# Redesigning a nanobody against an ArsR family regulator

A histidine on one strand of this target offers a binder both a ring to lean against and nitrogens to hydrogen-bond with. Aromatic and aliphatic side chains lie nearby, bordered by charged ones. The protein is an ArsR family transcriptional regulator from the TACK group, and the binder is a 120-residue nanobody.

Target sequence: MNSELRERVLRELSKDEVLHVREILNRLNVPISALRQVLNEMVEEGLLERFSHGGYTFYRITAEGRSHLAGGASQGASSEAPDDEPSS

Starting nanobody: DVQLVESGGGLVQPGGSLRLSCAASGDISRVGIRGWYRQAPGKQRELVATILNSGYKLYADSVKGRFTISRDNAKNTVYLQMNSLRPEDTAVYYCNAPKLLSPGNWRDYWGQGTLVTVSS

Modelled complex:
Amino acid sequence: MNSELRERVLRELSKDEVLHVREILNRLNVPISALRQVLNEMVEEGLLERFSHGGYTFYRITAEGRSHLAGGASQGASSEAPDDEPSS
Amino acid sequence: DVQLVESGGGLVQPGGSLRLSCAASGDISRVGIRGWYRQAPGKQRELVATILNSGYKLYADSVKGRFTISRDNAKNTVYLQMNSLRPEDTAVYYCNAPKLLSPGNWRDYWGQGTLVTVSS
């Protein structure tokens, strides 16, 4: 179940490199608590980056995240999550 | 490098309208968000509106229904249509583009700002 959700998150963020959490929620139609848990895990694993802009929290797919897509293009570059993540 | 050039500021009466433009040049790969901020004298810079490459738009509550952010991807330009202007909208308006420079290394690029004065 969570592996399917994780792959759907990667696919959406590969289409639109940066998304707000509400955009992801609307596209996947899942409970927000499940989405937040998966997003947190994926940031911890280096598949996504989380950052703030204007008090809002956004997510971006990393090169490592792109390399995890089945049959998708990969960039090969890796990235580390920023340390300046706000709680909102 | 990203360069942002704002235009369209000026003096306008309450209830009037202005349209701000922010043209981006340089390497805008890894820039997925464009935004407008404003700063009144003695106050902190605050978000006014933002637009993601997906087309998703966010607005500060104080400007909802009056301001509209939009973009023209062919020109790498973001616009802020400002209607029903009020004296409290008086500020220097800045456009913004956060860019990922390298793993874990983010940089916000800012324009020089354009002054909007709403006064009778």

Every structure here is computed, as is every gain, loss and tie; none is measured. Numbering runs sequentially along each chain, without an antibody scheme.

That histidine is the target's His53. Each variant builds on the best design so far, called the template, and the changes are always in the nanobody.

## L100Y

Leu100, in CDR3, rests against target Glu49 and Arg60. With tyrosine there, the variant scores above the starting design and becomes the template. Tyr100 lies against Arg60, plausibly because a flat ring suits arginine's flat, charged end. Elsewhere, nanobody Tyr56 reaches target Arg22.

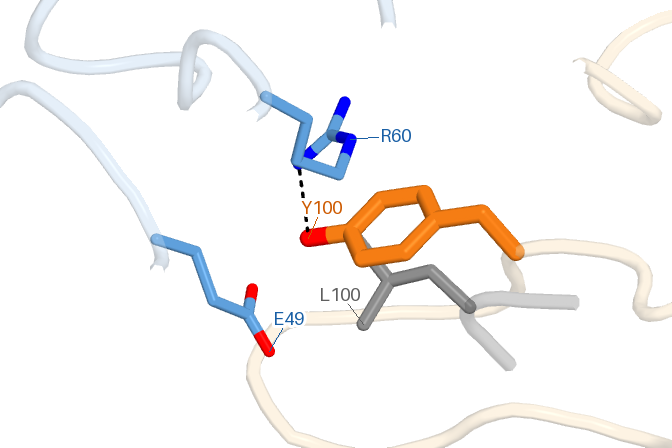
L100Y beside target Glu49 and Arg60, with the old side chain gray, the new one orange and target residues blue. These views use one predicted model apiece and draw its polar contacts as dashes; the description keeps to bonds found in a majority of the models.

## Y59W

Nanobody Tyr59, in CDR2, makes a backbone hydrogen bond to target Tyr56. Tryptophan scores level with the template and is not adopted. The bond survives, as expected of one that needs no particular side chain.

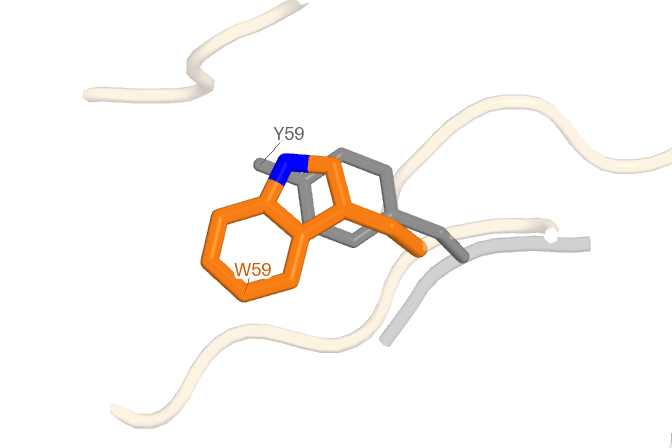
Y59W, with no target residue close enough to draw.

## S54I

Ser54 of CDR2 touches target Asp16 and hydrogen-bonds to Glu23. Isoleucine is predicted to impair binding severely, and the complex cannot be modelled reliably. A branched hydrocarbon with no hydrogen-bond donor is probably a poor neighbor for these acids.

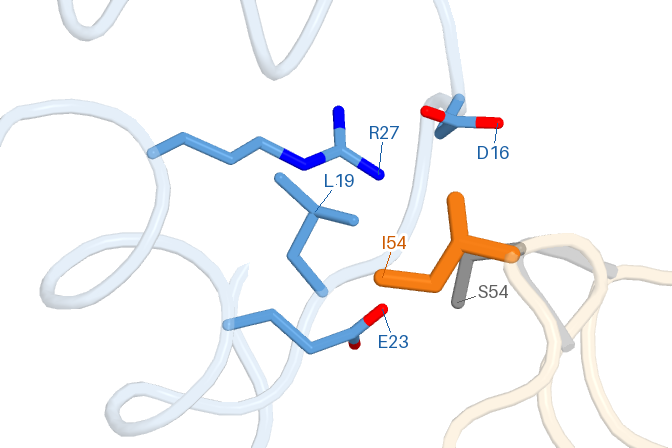
S54I overlaid on the template's pose, near target Asp16 and Glu23.

## Y56N and N96Y

Nanobody Tyr56 lies against target His20, Arg22 and Glu23, while Asn96 in CDR3 hydrogen-bonds to target His53. Changed together, they score far below the template and give no trustworthy placement. Either the lost ring at 56 or the added bulk at 96 could be responsible.

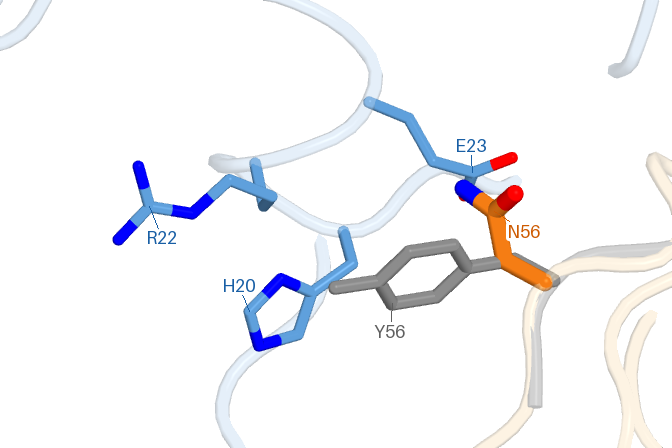
Y56N overlaid on the template's pose, with target His20, Arg22 and Glu23.

## Y100R

Arginine replaces Tyr100, the ring beside target Arg60. This variant underperforms in silico, and its position on the target is uncertain. Repulsion between the two arginines is a reasonable suspect.

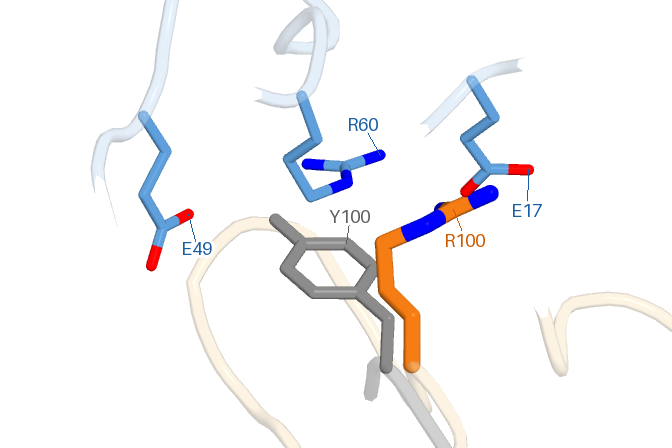
Y100R overlaid on the template's pose, among target Glu17, Glu49 and Arg60.

## T50S and L52V

In CDR2, Thr50 only grazes target His53, and Leu52 contacts target Leu19 and Phe58. Shrinking both leaves the score about the same, so the template stands. The nanobody shifts: Val52 meets target Val18 and Phe58, and Ser50 hydrogen-bonds to His53, which loses its bonds to nanobody Tyr37 and Asn96. Gains and losses seem to cancel.

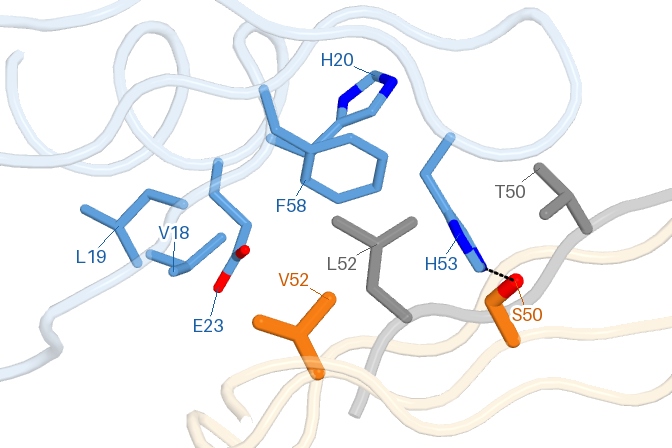
T50S and L52V with target Val18, Leu19, His53 and Phe58.

## L52W

Here Leu52 gives way to tryptophan at its spot against target Leu19 and Phe58. The variant scores far below the template, with no dependable model of the complex. This hydrophobic patch seems to have room for leucine or valine, but not for an indole ring.

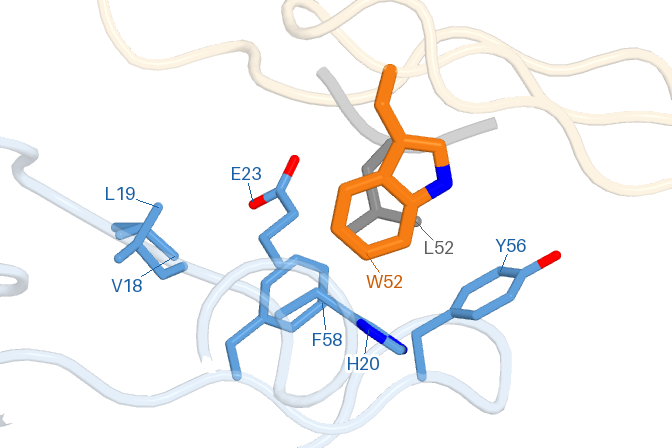
L52W among target Val18, Leu19 and Phe58.

## L58G and N96H

Leu58 of CDR2 nestles among target His20, Tyr56 and Phe58, and Asn96 bonds to target His53. The pair of changes is predicted to impair binding greatly, leaving the docking unresolved. Glycine probably leaves a hole among the rings, although His96 may share the blame.

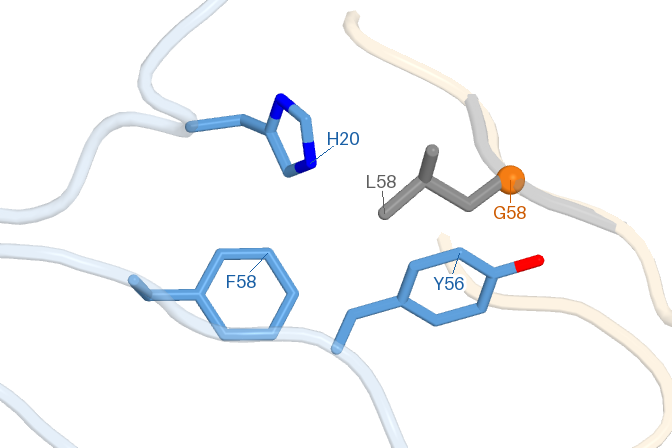
L58G overlaid on the template's pose, with target His20, Tyr56 and Phe58.

## P98L

Pro98 in CDR3 sits against target His53. Leucine outperforms it in silico and joins the template. The longer side chain reaches target Phe51 as well, likely burying more hydrophobic surface. Nanobody Asp108 also gains a hydrogen bond to His53, while Tyr37 lets go of it.

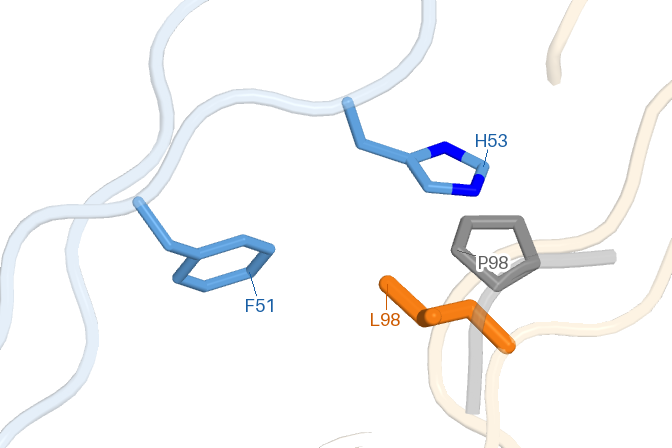
P98L next to target Phe51 and His53.

## Y100W and G104P

In the new template, Tyr100 hydrogen-bonds to target Arg60 and touches Asp84, while Gly104 makes a backbone bond to target Glu49. The double change scores below the template. The nanobody moves, and Trp100 meets target Val18, Phe51 and Arg60, but both of those hydrogen bonds disappear. Tryptophan lacks a hydroxyl and proline lacks a backbone NH, so either could contribute.

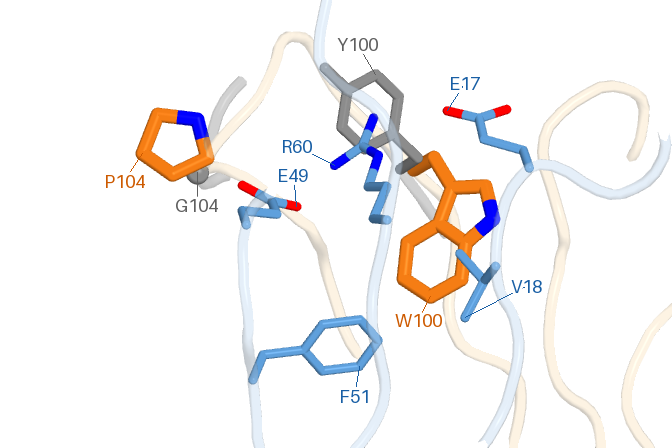
Y100W and G104P near target Val18, Glu49, Phe51 and Arg60, with the old binder overlaid on the new pose.

## S54W

Tryptophan takes the place of Ser54, next to target Asp16 and Glu23. It underperforms badly in silico, and no credible arrangement emerges. As with isoleucine, a bulky, largely nonpolar group seems ill suited to this acidic corner.

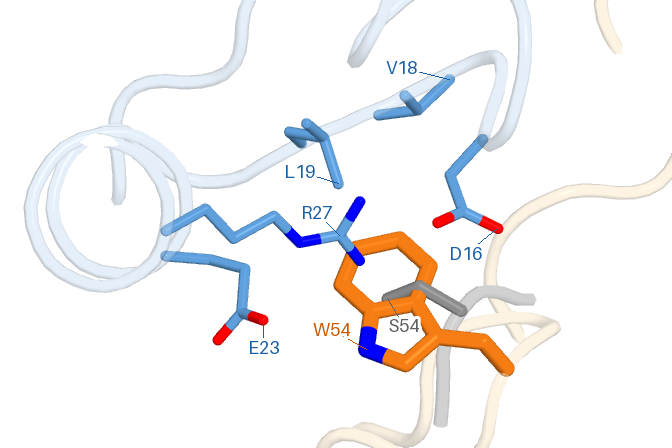
S54W near target Asp16, Glu23 and Arg27.

## I33F

Ile33 in CDR1 touches target Val18, Phe51 and Phe58. Phenylalanine scores far below it. The ring keeps those partners and adds His53, but nanobody Leu98 loses target Phe51 and Asp108 loses its bond to His53. The larger side chain may crowd its own neighbors out of place.

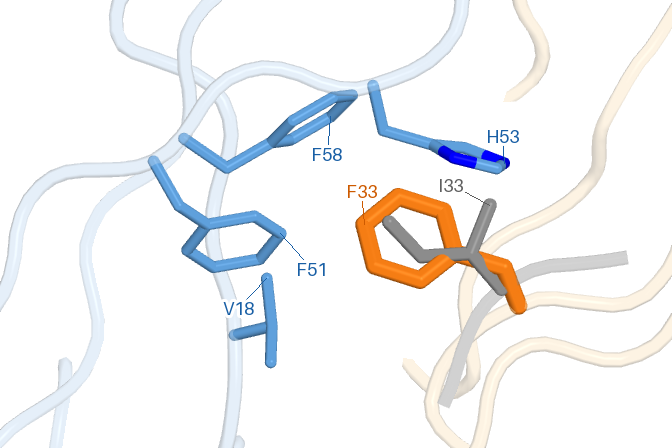
I33F among target Val18, Phe51, His53 and Phe58.

## R30G and Y100L

Arg30 in CDR1 forms a salt bridge with target Asp84 but sits near the like-charged Arg60, which nanobody Tyr100 hydrogen-bonds to. Replacing both has no clear effect on predicted binding, and neither change is kept. In a shifted pose, Gly30 has no stable partner, Leu100 touches target Glu17, Val18 and Arg60, and nanobody Leu101 and Ser102 make backbone bonds to Arg60. Those bonds, or relief from repulsion, may offset losing the tyrosine.

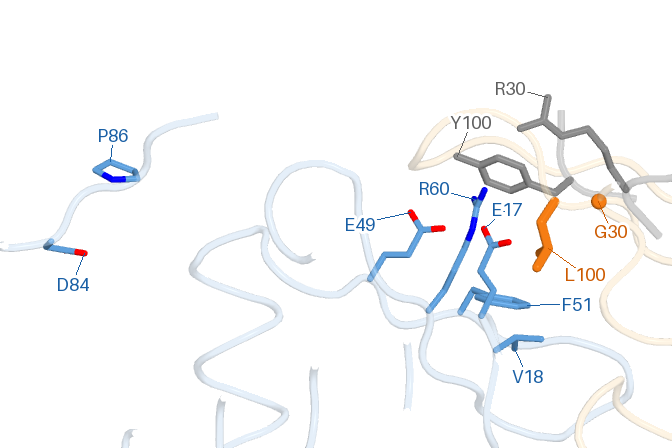
R30G and Y100L with target Glu17, Val18, Arg60 and Asp84.

## G32Y and L101I

Neither Gly32 in CDR1 nor Leu101 in CDR3 has a lasting contact with the target. Together the changes are predicted to improve binding, and both enter the template. Tyr32 lies against target Glu17 and Val18, hydrogen-bonding to the former, and nanobody Trp106 gains a bond to target Glu49. Ile101 stays clear, making the tyrosine the likelier contributor, though it is not tested alone.

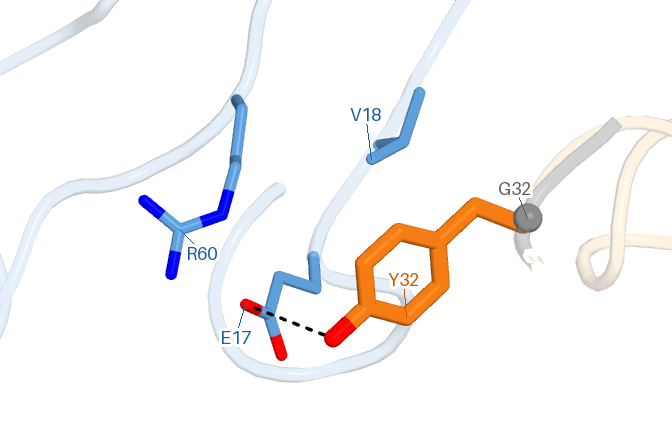
G32Y beside target Glu17, Val18 and Arg60.

## Y59H

Histidine replaces nanobody Tyr59, whose link to target Tyr56 runs through the backbone. The variant ties with the template and is set aside. Again the bond persists, suggesting that the choice of ring matters little.

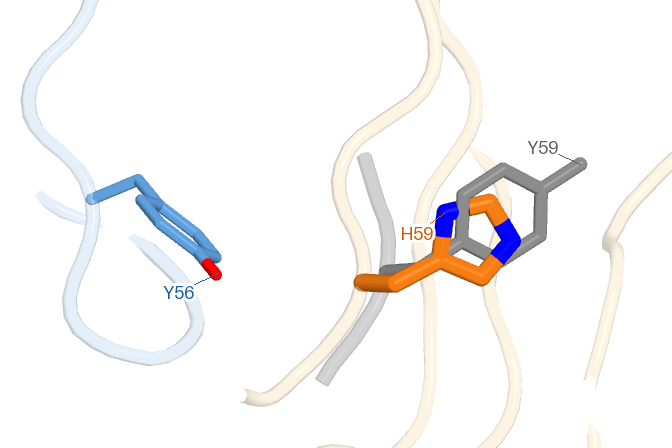
Y59H near target Tyr56.

## S54N and P103I

Ser54 touches target Asp16 and bonds to Glu23, while Pro103 in CDR3 just brushes target Glu49. This variant scores about the same as the template, which stays in place. Asn54 preserves both of serine's interactions, and Ile103 remains peripheral. A compact hydrogen-bond donor appears to be what position 54 needs.

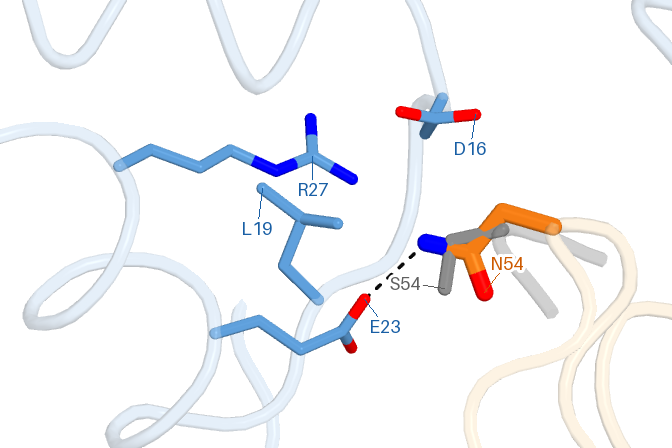
S54N with target Asp16, Glu23 and Arg27.

## R34M and P103I

Arg34 in CDR1 has no consistent target partner, and Pro103 skims target Glu49. The combination outperforms the template in silico, and both changes carry forward. The contacts do not explain why: Met34 stays off the target, Ile103 only skims it, and Tyr32 loses its bond to target Glu17. The previous tie hints that R34M matters more, without isolating it.

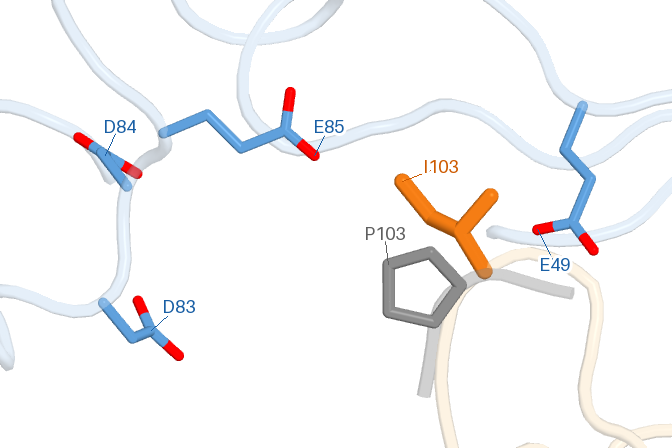
P103I near target Glu49, Asp83, Asp84 and Glu85.

## Y56L

Leucine replaces nanobody Tyr56, which spans target His20, Arg22 and Glu23. The change is predicted to impair binding. Leu56 no longer reaches Arg22, and neighboring Leu58 loses target His20. A broad ring probably covers this stretch better than a shorter side chain can.

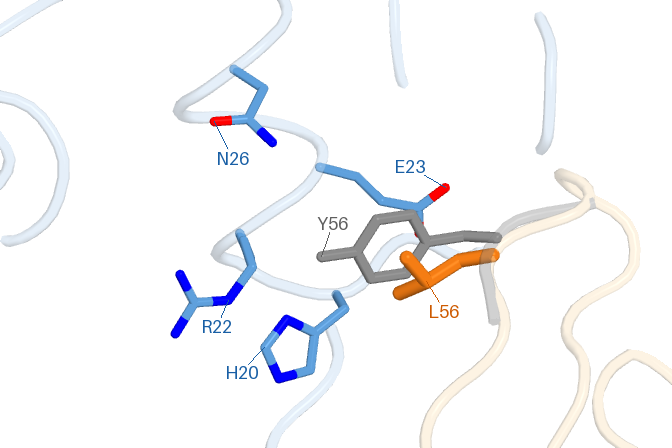
Y56L beside target His20, Arg22 and Glu23.

## Y59W and Y100D

Nanobody Tyr59 makes its backbone bond to target Tyr56, and Tyr100 lies against and bonds to target Arg60. With both replaced, the variant scores far below the template. Trp59 keeps its bond and was neutral alone earlier, which points to Asp100. The aspartate forms a salt bridge with Arg60 but comes close to target Glu17, so repulsion and the missing ring may outweigh that gain.

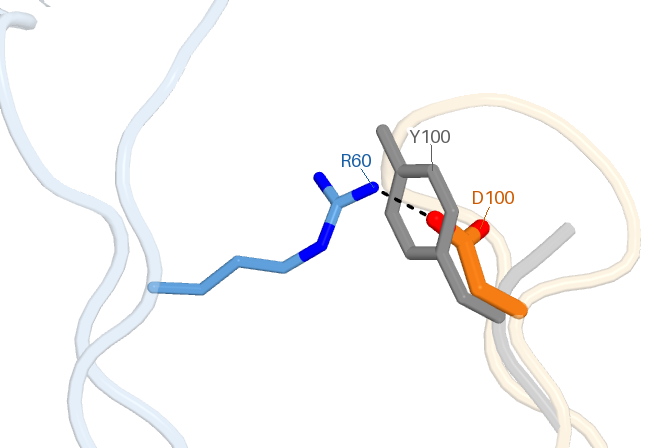
Y100D with target Arg60, the old binder overlaid on the new pose.

## What the target wants from a binder

The best design carries G32Y, R34M, P98L, L100Y, L101I and P103I. It scores far above the start, and its interface is predicted with confidence.

Final nanobody: DVQLVESGGGLVQPGGSLRLSCAASGDISRVYIMGWYRQAPGKQRELVATILNSGYKLYADSVKGRFTISRDNAKNTVYLQMNSLRPEDTAVYYCNALKYISIGNWRDYWGQGTLVTVSS

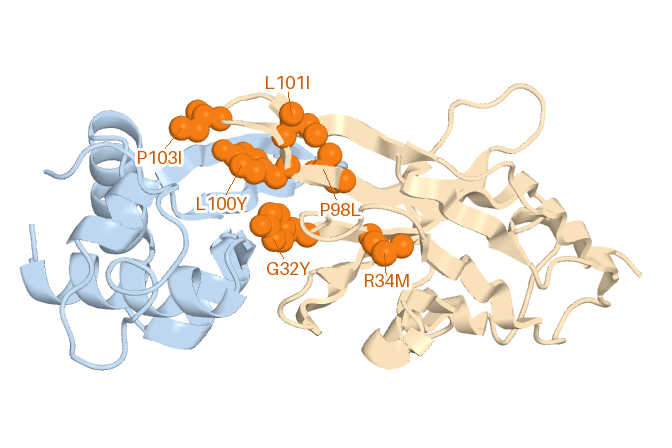
The final complex, target pale blue and nanobody pale orange, with side chains that differ from the start as orange spheres.

The predictions favor medium-sized aliphatic side chains over the target's hydrophobic strands: Ile33, Leu52, Leu58 and Leu98 of the nanobody cover target Leu19, Phe51, Tyr56 and Phe58. Nanobody Asn96 and Asp108 supply hydrogen bonds to target His53, though their individual value is untested.

At the charged borders, the models favor nanobody tyrosines: Tyr56 across target His20, Arg22 and Glu23, Tyr100 at target Arg60 and, less certainly, Tyr32 at target Glu17. Nanobody Gly104 and Trp106 bond to target Glu49. Position 54 prefers a small polar donor for target Glu23, while position 59 accepts each ring tried.

The computed results argue against large rings at nanobody positions 33 and 52, hydrophobic bulk at 54, smaller side chains at 56, and either charge at 100, where the target presents an acid and a base close together.